The target is the YbjN domain-containing protein of Mycobacterium parmense.

Target sequence: MCAGLIERYMSTCGLRYVRGEHEGEYFGVASVRARRLHVHLELSASFGDVLIMHVTPACTFPVADRARLARFADAWNRQDHHVTAIVHDCSDARRIGICARRSGWIRDDLSLEEFASAADSTVADAIDLFAELISIIEIPSAAHPLLRDAG

Starting binder sequence: MSEEEKQAKELKKNIKKFIEDLFPDDKKEQKKQIKKLKKAKSAEEASKFFVELVRKYKKKAKKLRGQIRYLLDQAIDTEVISYKDLKELFEL

Co-folded model of the target and the binder:
């Protein structure tokens, strides 16, 4: 039942999605306010009714920013936000990424409307995370001088 | 070091940070709880300790929902939390 709800949500949003390697895993791409976002939805193998959602921006960062991204994520995760910030490795070892994650319980009686509201809210909260991150990184000076001077 | 040992160490590191924020003005209580946390031999034991700590200090823990969500994410990924405990913390 939970996987059917996810598929209905993704189809309703007009998302092109691909089923993942495991049952209950889906990948999609959303365009929100001219931003391209990668969306990953997966039902927990252990519980079946716990949804794990990751929202990943199209951009990555130089690996030299790892410490700065980690400090941002730690500060974000200490606040009462509905998404957590996750710093992750990229296939290109010179790059590092960050995404927003939300895990939640899907009740048996959850409607498509309720599910969509929560999922859309997760995407919106992810956009807020990325906007705050970008505002911290975009400093009007030569590329990344404050990252070096802050050390 | 085994994967299980790495998981336990990482979870305990994050629970330690939670303890420090749970008792920000009480270094004695921080040390007491960290000492108890060190007795956990596995990620599962650390997860149970974390859940009991949230349960015991529920009013204070409600001010730290972001950290609780982060720790829950870790416990879910490592499969060391019971369904009952998971649902309780989701509803916190």
């Amino acid at each position: 039942m939970c996987a059917g709800l996810i598929e209905r949500y993704m189809s309703t949003c007009g998302l092109r999605y691909v089923r993942g390697e495991h049952e209950g895993e889906y990948f999609g791409v959303a365009s929100v306010r001219a931003r391209r976002l990668h969306v990953h939805l997966e039902l927990s193998a252990s519980f079946g009714d716990v949804l794990i959602m990751h929202v990943t921006p199209a951009c990555t960062f130089p690996v030299a920013d790892r410490a700065r991204l980690a400090r941002f994520a730690d500060a974000w995760n200490r606040q009462d936000h509905h998404v957590t910030a996750i710093v992750h490795d990229c296939s290109d070892a010179r790059r590092i990424g960050i995404c927003a994650r939300r895990s939640g319980w899907i009740r048996d009686d959850l409607s498509l409307e309720e599910f969509a509201s929560a999922a859309d809210s997760t995407v919106a909260d992810a956009i807020d995370l990325f906007a705050e991150l970008i505002s911290i990184i975009e400093i009007p000076s030569a590329a990344h001088p404050l990252l070096r001077d802050a050390g | 070091m085994s994967e299980e040992e790495k998981q336990a160490k990482e979870l305990k590191k994050n629970i330690k940070k939670f303890i420090e924020d749970l008792f920000p003005d009480d270094k004695k209580e921080q040390k007491k709880q960290i000492k108890k946390l060190k007795k956990a031999k596995s990620a599962e034991e650390a997860s149970k300790f974390f859940v009991e700590l949230v349960r015991k200090y529920k009013k204070k823990a409600k001010k730290l929902r972001g950290q609780i969500r982060y720790l829950l994410d870790q416990a879910i990924d490592t499969e060391v939390i019971s369904y009952k405990d998971l649902k309780e913390l989701f509803e916190l």

Every structure and binding verdict here comes from computation rather than experiment.

## Variant 1: Q67L

For the binder carrying Q67L, predicted association with the target was on par with the starting design, which remained the incumbent. Gln67, in the binder's fourth helix, made a backbone-to-backbone hydrogen bond with target Asn77 and rested against target Arg78. Leucine did both, suggesting that the glutamine's side-chain amide contributed little.

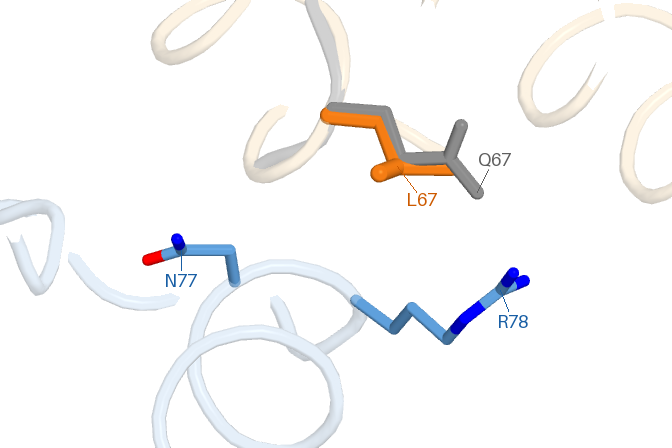
Q67L beside target Asn77 and Arg78, with the old side chain in gray, the new one in orange and target residues in blue. Each close-up shows one of several predicted models, with close polar atoms joined by dashes; only those that persist from model to model count as bonds in the text.

## Variant 2: I81Y/F90Q

With I81Y/F90Q, predicted affinity fell sharply, and the complex could not be modelled with confidence. The binder's Ile81, in a loop, had only grazed target Phe47, but its Phe90, in the fifth helix, had lain across target Val50, Ser103, Gly104 and Trp105. A polar glutamine would cover that patch of strands poorly, although the bulky tyrosine may share the blame.

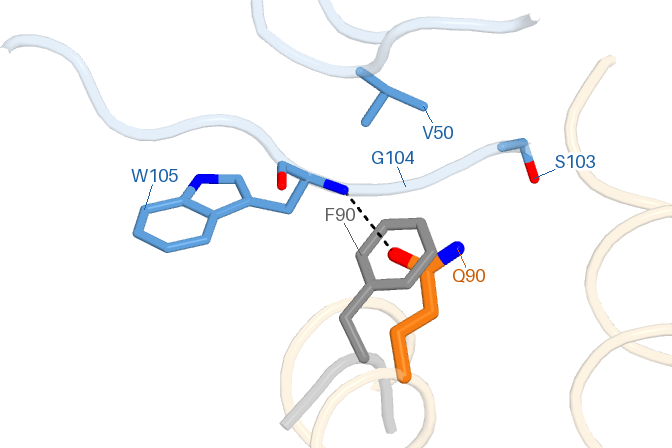
F90Q with target Val50, Ser103, Gly104 and Trp105.

## Variant 3: R65H/L86F

R65H/L86F likely made a much looser binder than the incumbent, and no reliable bound structure emerged. The binder's Arg65, in the fourth helix, had leaned on target Asp80, and its Leu86, in the fifth, on target Phe47. Histidine gives up reach and most of the positive charge, while phenylalanine demands more room. Either could have mattered.

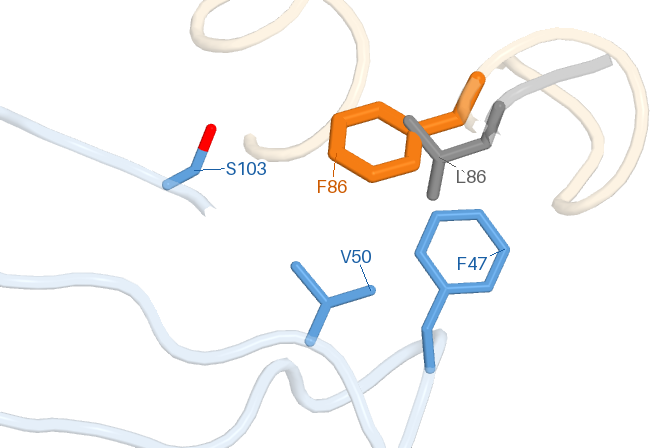
L86F with target Phe47, Val50 and Ser103.

## Variant 4: Y83K

Y83K gave a better predicted binder and became the incumbent. Tyr83, in the binder's fifth helix, had packed against target Phe47 and Asp49 and hydrogen-bonded to Asp49 and Trp105. Lysine formed a salt bridge with Asp49 and laid its chain against Phe47 and Trp105, while binder Ile76 also settled onto Phe47. A flexible, positive side chain suits an acid flanked by aromatics, but the gain may have come simply from removing the bulky tyrosine ring.

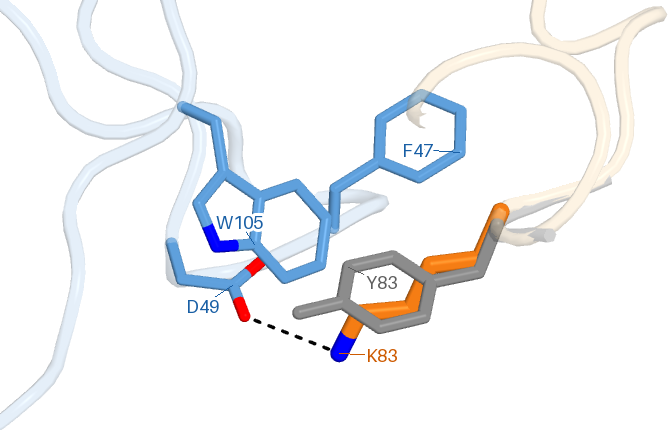
Y83K with target Phe47, Asp49 and Trp105.

## Variant 5: D21M

For the binder carrying D21M, modelled association was disfavored relative to the incumbent. Asp21, in the binder's first helix, had formed a salt bridge with target Arg78. Methionine could only lean on the arginine, and binder Gln67 lost its own contact there. The acid probably both balanced the charge of Arg78 and held it in position.

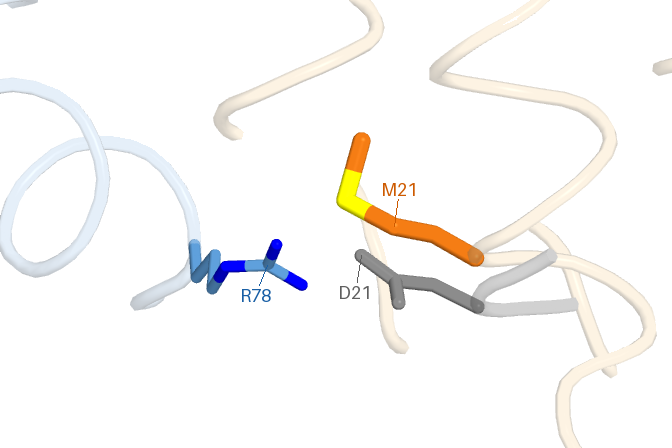
D21M beside target Arg78.

## Variant 6: K87E

With K87E, computed affinity dropped steeply. Glutamate at this site in the binder's fifth helix still touched target Trp105, as lysine had. Elsewhere, binder Ile76 picked up target Val50, but binder Gln67 lost its backbone hydrogen bond to target Asn77. An electron-rich tryptophan ring generally prefers a cation to an anion, which may explain part of the loss.

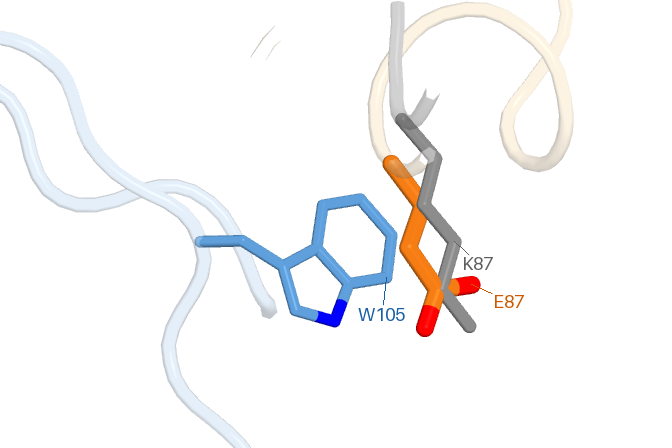
K87E beside target Trp105.

## Variant 7: I76T/E79K

I76T/E79K was predicted to make the binder far looser than the incumbent. In the binder's fourth helix, threonine kept the isoleucine's contact with target Phe47 and added a hydrogen bond, involving backbone, to target Ser46. In the following loop, Lys79 still touched Ser46 but lacked the glutamate's hydrogen bond. Such modest changes hardly explain the size of the drop. Reduced hydrophobic bulk and the reversed charge were both candidates.

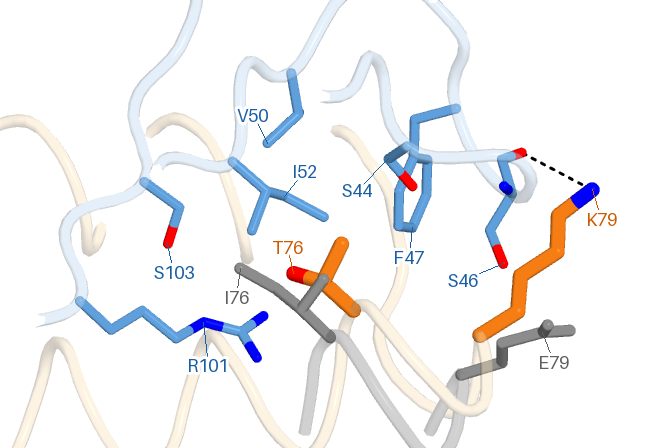
I76T/E79K among target residues including Ser46, Phe47, Val50 and Arg101.

## Variant 8: Q67L/I81V

Q67L/I81V produced a much worse binder in the prediction. Binder Leu67 preserved the contacts with target Asn77 and Arg78, and binder Val81 brushed target Phe47 much as isoleucine had. However, the binder's Ile76 and Lys83 both came off Phe47. Since Q67L alone had been neutral in the starting design, suspicion fell on the valine. Ile81 may have braced the residues around Phe47 while making little contact itself.

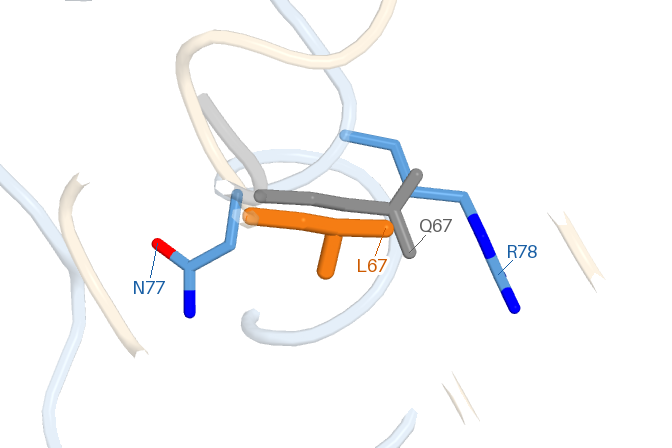
Q67L beside target Asn77 and Arg78.

## Variant 9: L86F

For the binder carrying L86F alone, predicted association was strongly disfavored relative to the incumbent. Leucine had packed against target Phe47, whereas the new ring went to target Val50 and Trp105, and binder Phe90 lost its contact with Val50. The two phenylalanines apparently competed for the same surface. This swap may therefore have been enough to account for the R65H/L86F result.

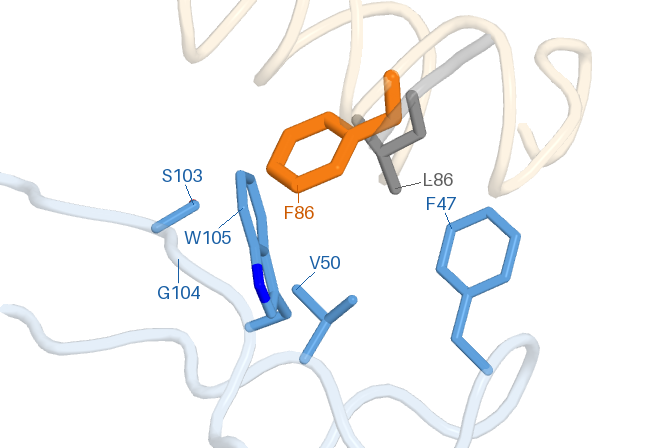
L86F with target Phe47, Val50, Ser103, Gly104 and Trp105.

## Variant 10: D73K/D77A

With D73K/D77A, expected affinity plunged, and the binder's placement became uncertain. Both aspartates, a turn apart in the binder's fourth helix, had formed salt bridges with target Arg101, and Asp73 had also hydrogen-bonded to target Thr84 and Ser103. The swaps removed both acids and put a long cation where it would probably face the arginine. That was a plausible cause, though their separate effects remained unknown.

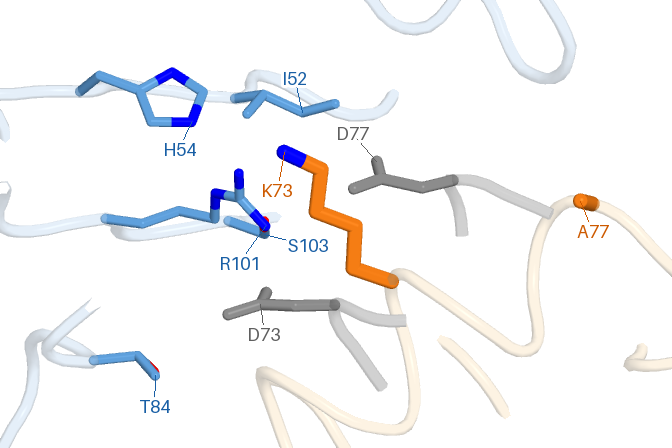
D73K/D77A among target residues including Thr84, Arg101 and Ser103.

## Variant 11: E79G

E79G likely left the binder neither tighter nor looser, and the incumbent stayed. Glycine in this binder loop gave up the hydrogen bond to target Ser46 and scarcely reached that residue. Nearby, binder Ile76 gained target Val50 and binder Ile81 closed onto target Phe47, while binder Lys83 left it. The Ser46 bond seemed dispensable, or the repacking made up for it, so its loss alone was an unlikely explanation for I76T/E79K.

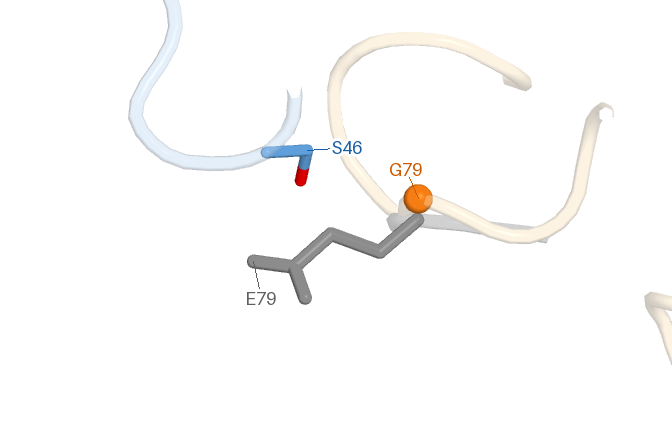
E79G beside target Ser46.

## Variant 12: K83A

K83A brought no real change in predicted binding, so lysine was kept. Alanine still touched target Phe47 but lost the salt bridge to target Asp49 and the contact with target Trp105, while binder Tyr70 gained a contact with target Asn77. The salt bridge thus appeared optional, supporting the idea that Y83K had helped largely by removing tyrosine.

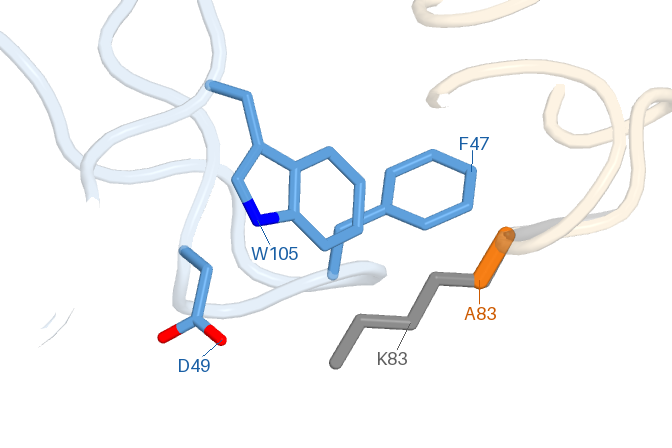
K83A with target Phe47, Asp49 and Trp105.

## Variant 13: K83E

For the binder carrying K83E, computed association was far less favorable than for the incumbent. Glutamate kept the contact with target Phe47, lost target Trp105 and brought its negative charge close to target Asp49. Alanine had been tolerated without either the salt bridge or the tryptophan contact, so repulsion between the acids was the likeliest cause.

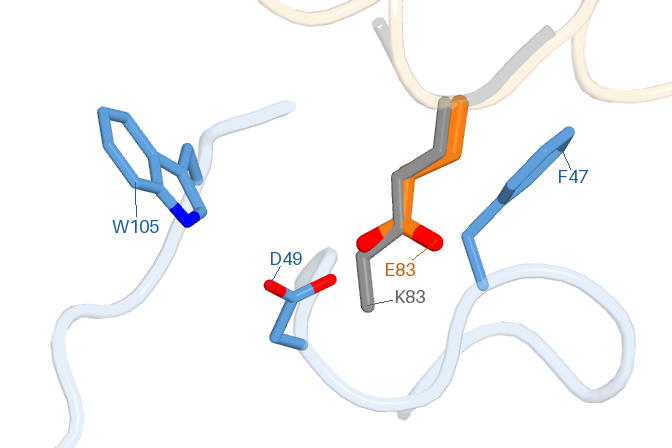
K83E with target Phe47, Asp49 and Trp105.

## Variant 14: Y70V/D73N

With Y70V/D73N, predicted affinity rose, and this variant, which retained Y83K, became the incumbent. Both sites lie in the binder's fourth helix. Tyr70 had packed against target Thr84 and Ile86, whereas the smaller valine sat against target Asn77. Asn73 kept the hydrogen bonds to target Thr84 and Ser103 and still lay along target Arg101, trading the salt bridge for a hydrogen bond.

A neutral amide costs less to strip of water than a carboxylate, and binder Asp77 remained to pair with the arginine. Losing the tyrosine ring might also have let the helix seat better. Neither swap was tested alone, so the credit belonged to the pair.

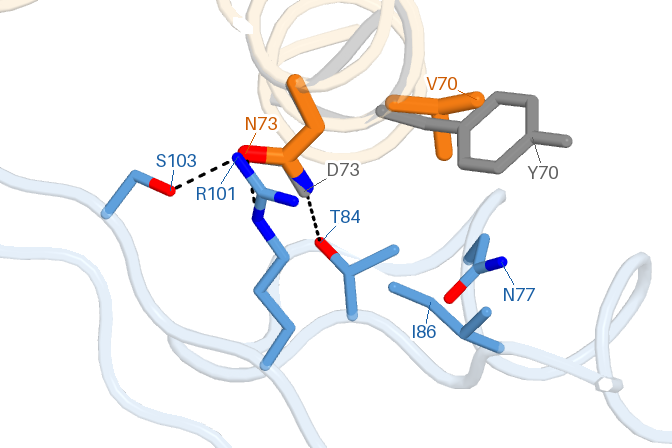
Y70V/D73N with target Asn77, Thr84, Ile86, Arg101 and Ser103.

## Variant 15: Q67L

Q67L, on the new background, likely made the binder neither tighter nor looser, and it was not carried forward. Once again leucine kept the backbone hydrogen bond to target Asn77 and the packing against target Arg78. This repeat strengthened the case that valine had been the problem in Q67L/I81V.

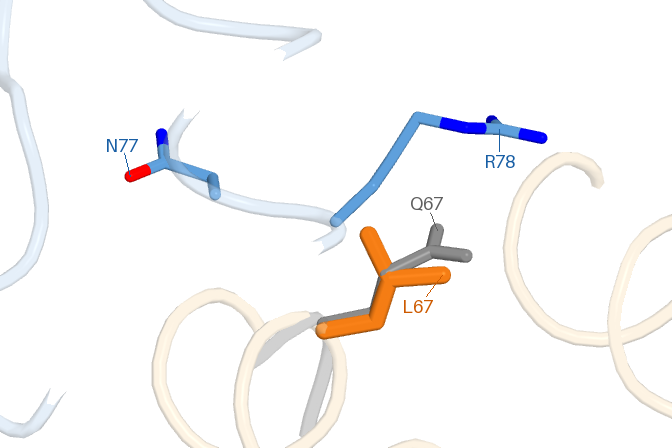
Q67L beside target Asn77 and Arg78.

## Variant 16: K17M/A75M

K17M/A75M left predicted binding about where it was, and the incumbent stood. Lys17, in the binder's first helix, had formed a salt bridge with target Asp74, and methionine replaced this with a glancing touch on target Arg78. Position 75, in the binder's fourth helix, made no consistent target contact as either residue. Unless the swaps offset each other, that salt bridge was worth little.

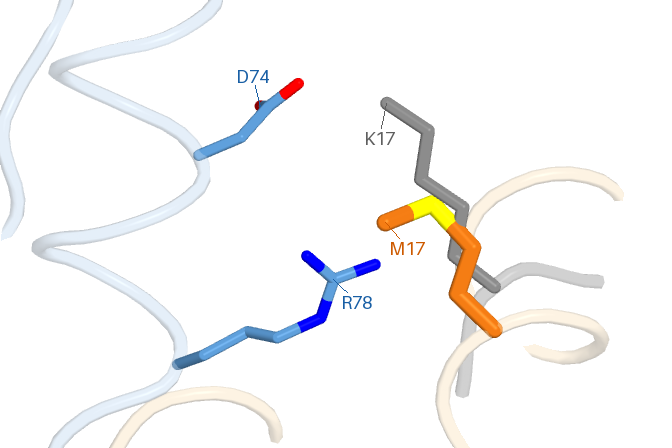
K17M with target Asp74 and Arg78.

## Variant 17: K17M/I81V

For the binder carrying K17M/I81V, modelled association was disfavored relative to the incumbent. Binder Met17 lost the salt bridge and only skimmed target Asp74, while binder Val81, like isoleucine, was marginally in touch with target Phe47. K17M had been tolerated alongside A75M, so I81V was again the likelier cause, although its contacts did not show why.

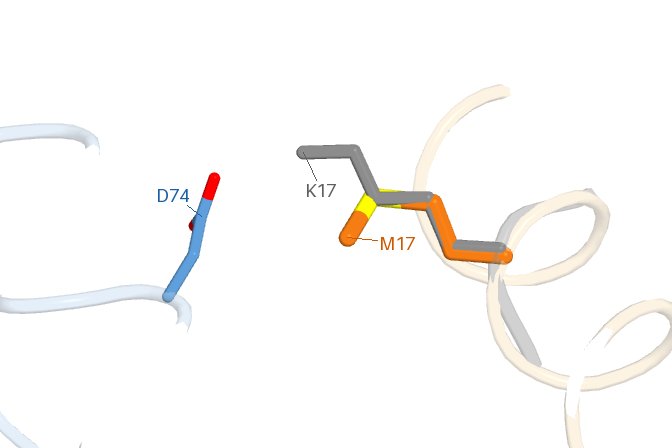
K17M beside target Asp74.

## Variant 18: G66K/I76A

With G66K/I76A, predicted affinity fell a long way, and no trustworthy docking arrangement was found. In the binder's fourth helix, Gly66 had sat at the edge of contact with target Asn77, Gln79 and Asp80, and Ile76 had packed against target Phe47. Lysine may not have fitted where there had been no side chain, and alanine would have left Phe47 less covered. The two effects could not be separated.

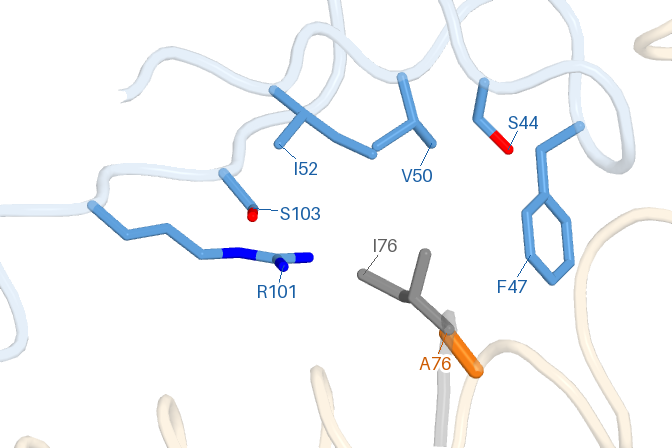
I76A laid onto the earlier design's pose, among target residues including Phe47, Val50 and Ile52.

## The final design

The best design overall carried Y70V/D73N/Y83K. It was predicted to bind far better than the starting design, and its interface was modelled with confidence.

Final binder sequence: MSEEEKQAKELKKNIKKFIEDLFPDDKKEQKKQIKKLKKAKSAEEASKFFVELVRKYKKKAKKLRGQIRVLLNQAIDTEVISKKDLKELFEL

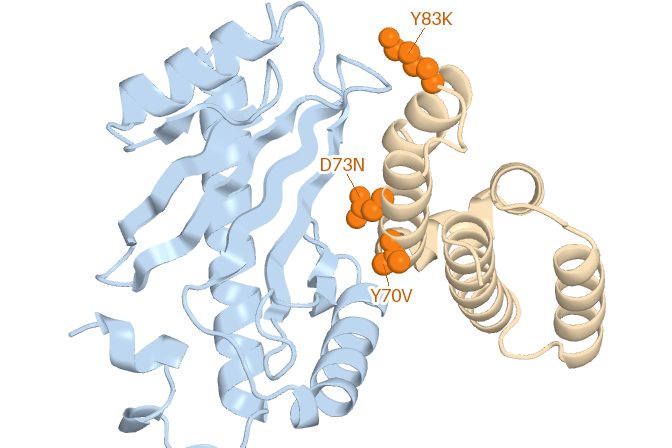
The whole final complex, with the target in pale blue, the binder in pale orange and the side chains that differ from the start as orange spheres.

## What the target wants

The predictions favored well-fitted hydrophobic cover for the target's Phe47, Val50 and Trp105, supplied by binder Ile76, Leu86 and Phe90, with Ile81 alongside. More bulk at position 86 was strongly disfavored. Every variant altering 76, 81 or 90 also did worse, though each carried a second swap.

Around target Arg101, the predictions favored a hydrogen-bonding residue at binder position 73 that also reached target Thr84 and Ser103, with an acid at 77. Asparagine at 73, together with valine at 70, was the best combination tried, and the variant with Lys73 and Ala77 fared very poorly.

On the target's helix, binder Asp21 was worth keeping opposite Arg78, while position 67 bonded through its backbone and accepted glutamine or leucine. Binder Arg69 paired with target Asp80 in the final model but was never varied, and Arg65 and Gly66 were never tested alone. Binder positions 17, 75 and 79 looked more forgiving, although lysine at 79 remained suspect.

Near target Asp49 and Trp105, the predictions favored lysine or alanine at binder position 83, and lysine at 87. Glutamate at either position was among the clearest things to avoid.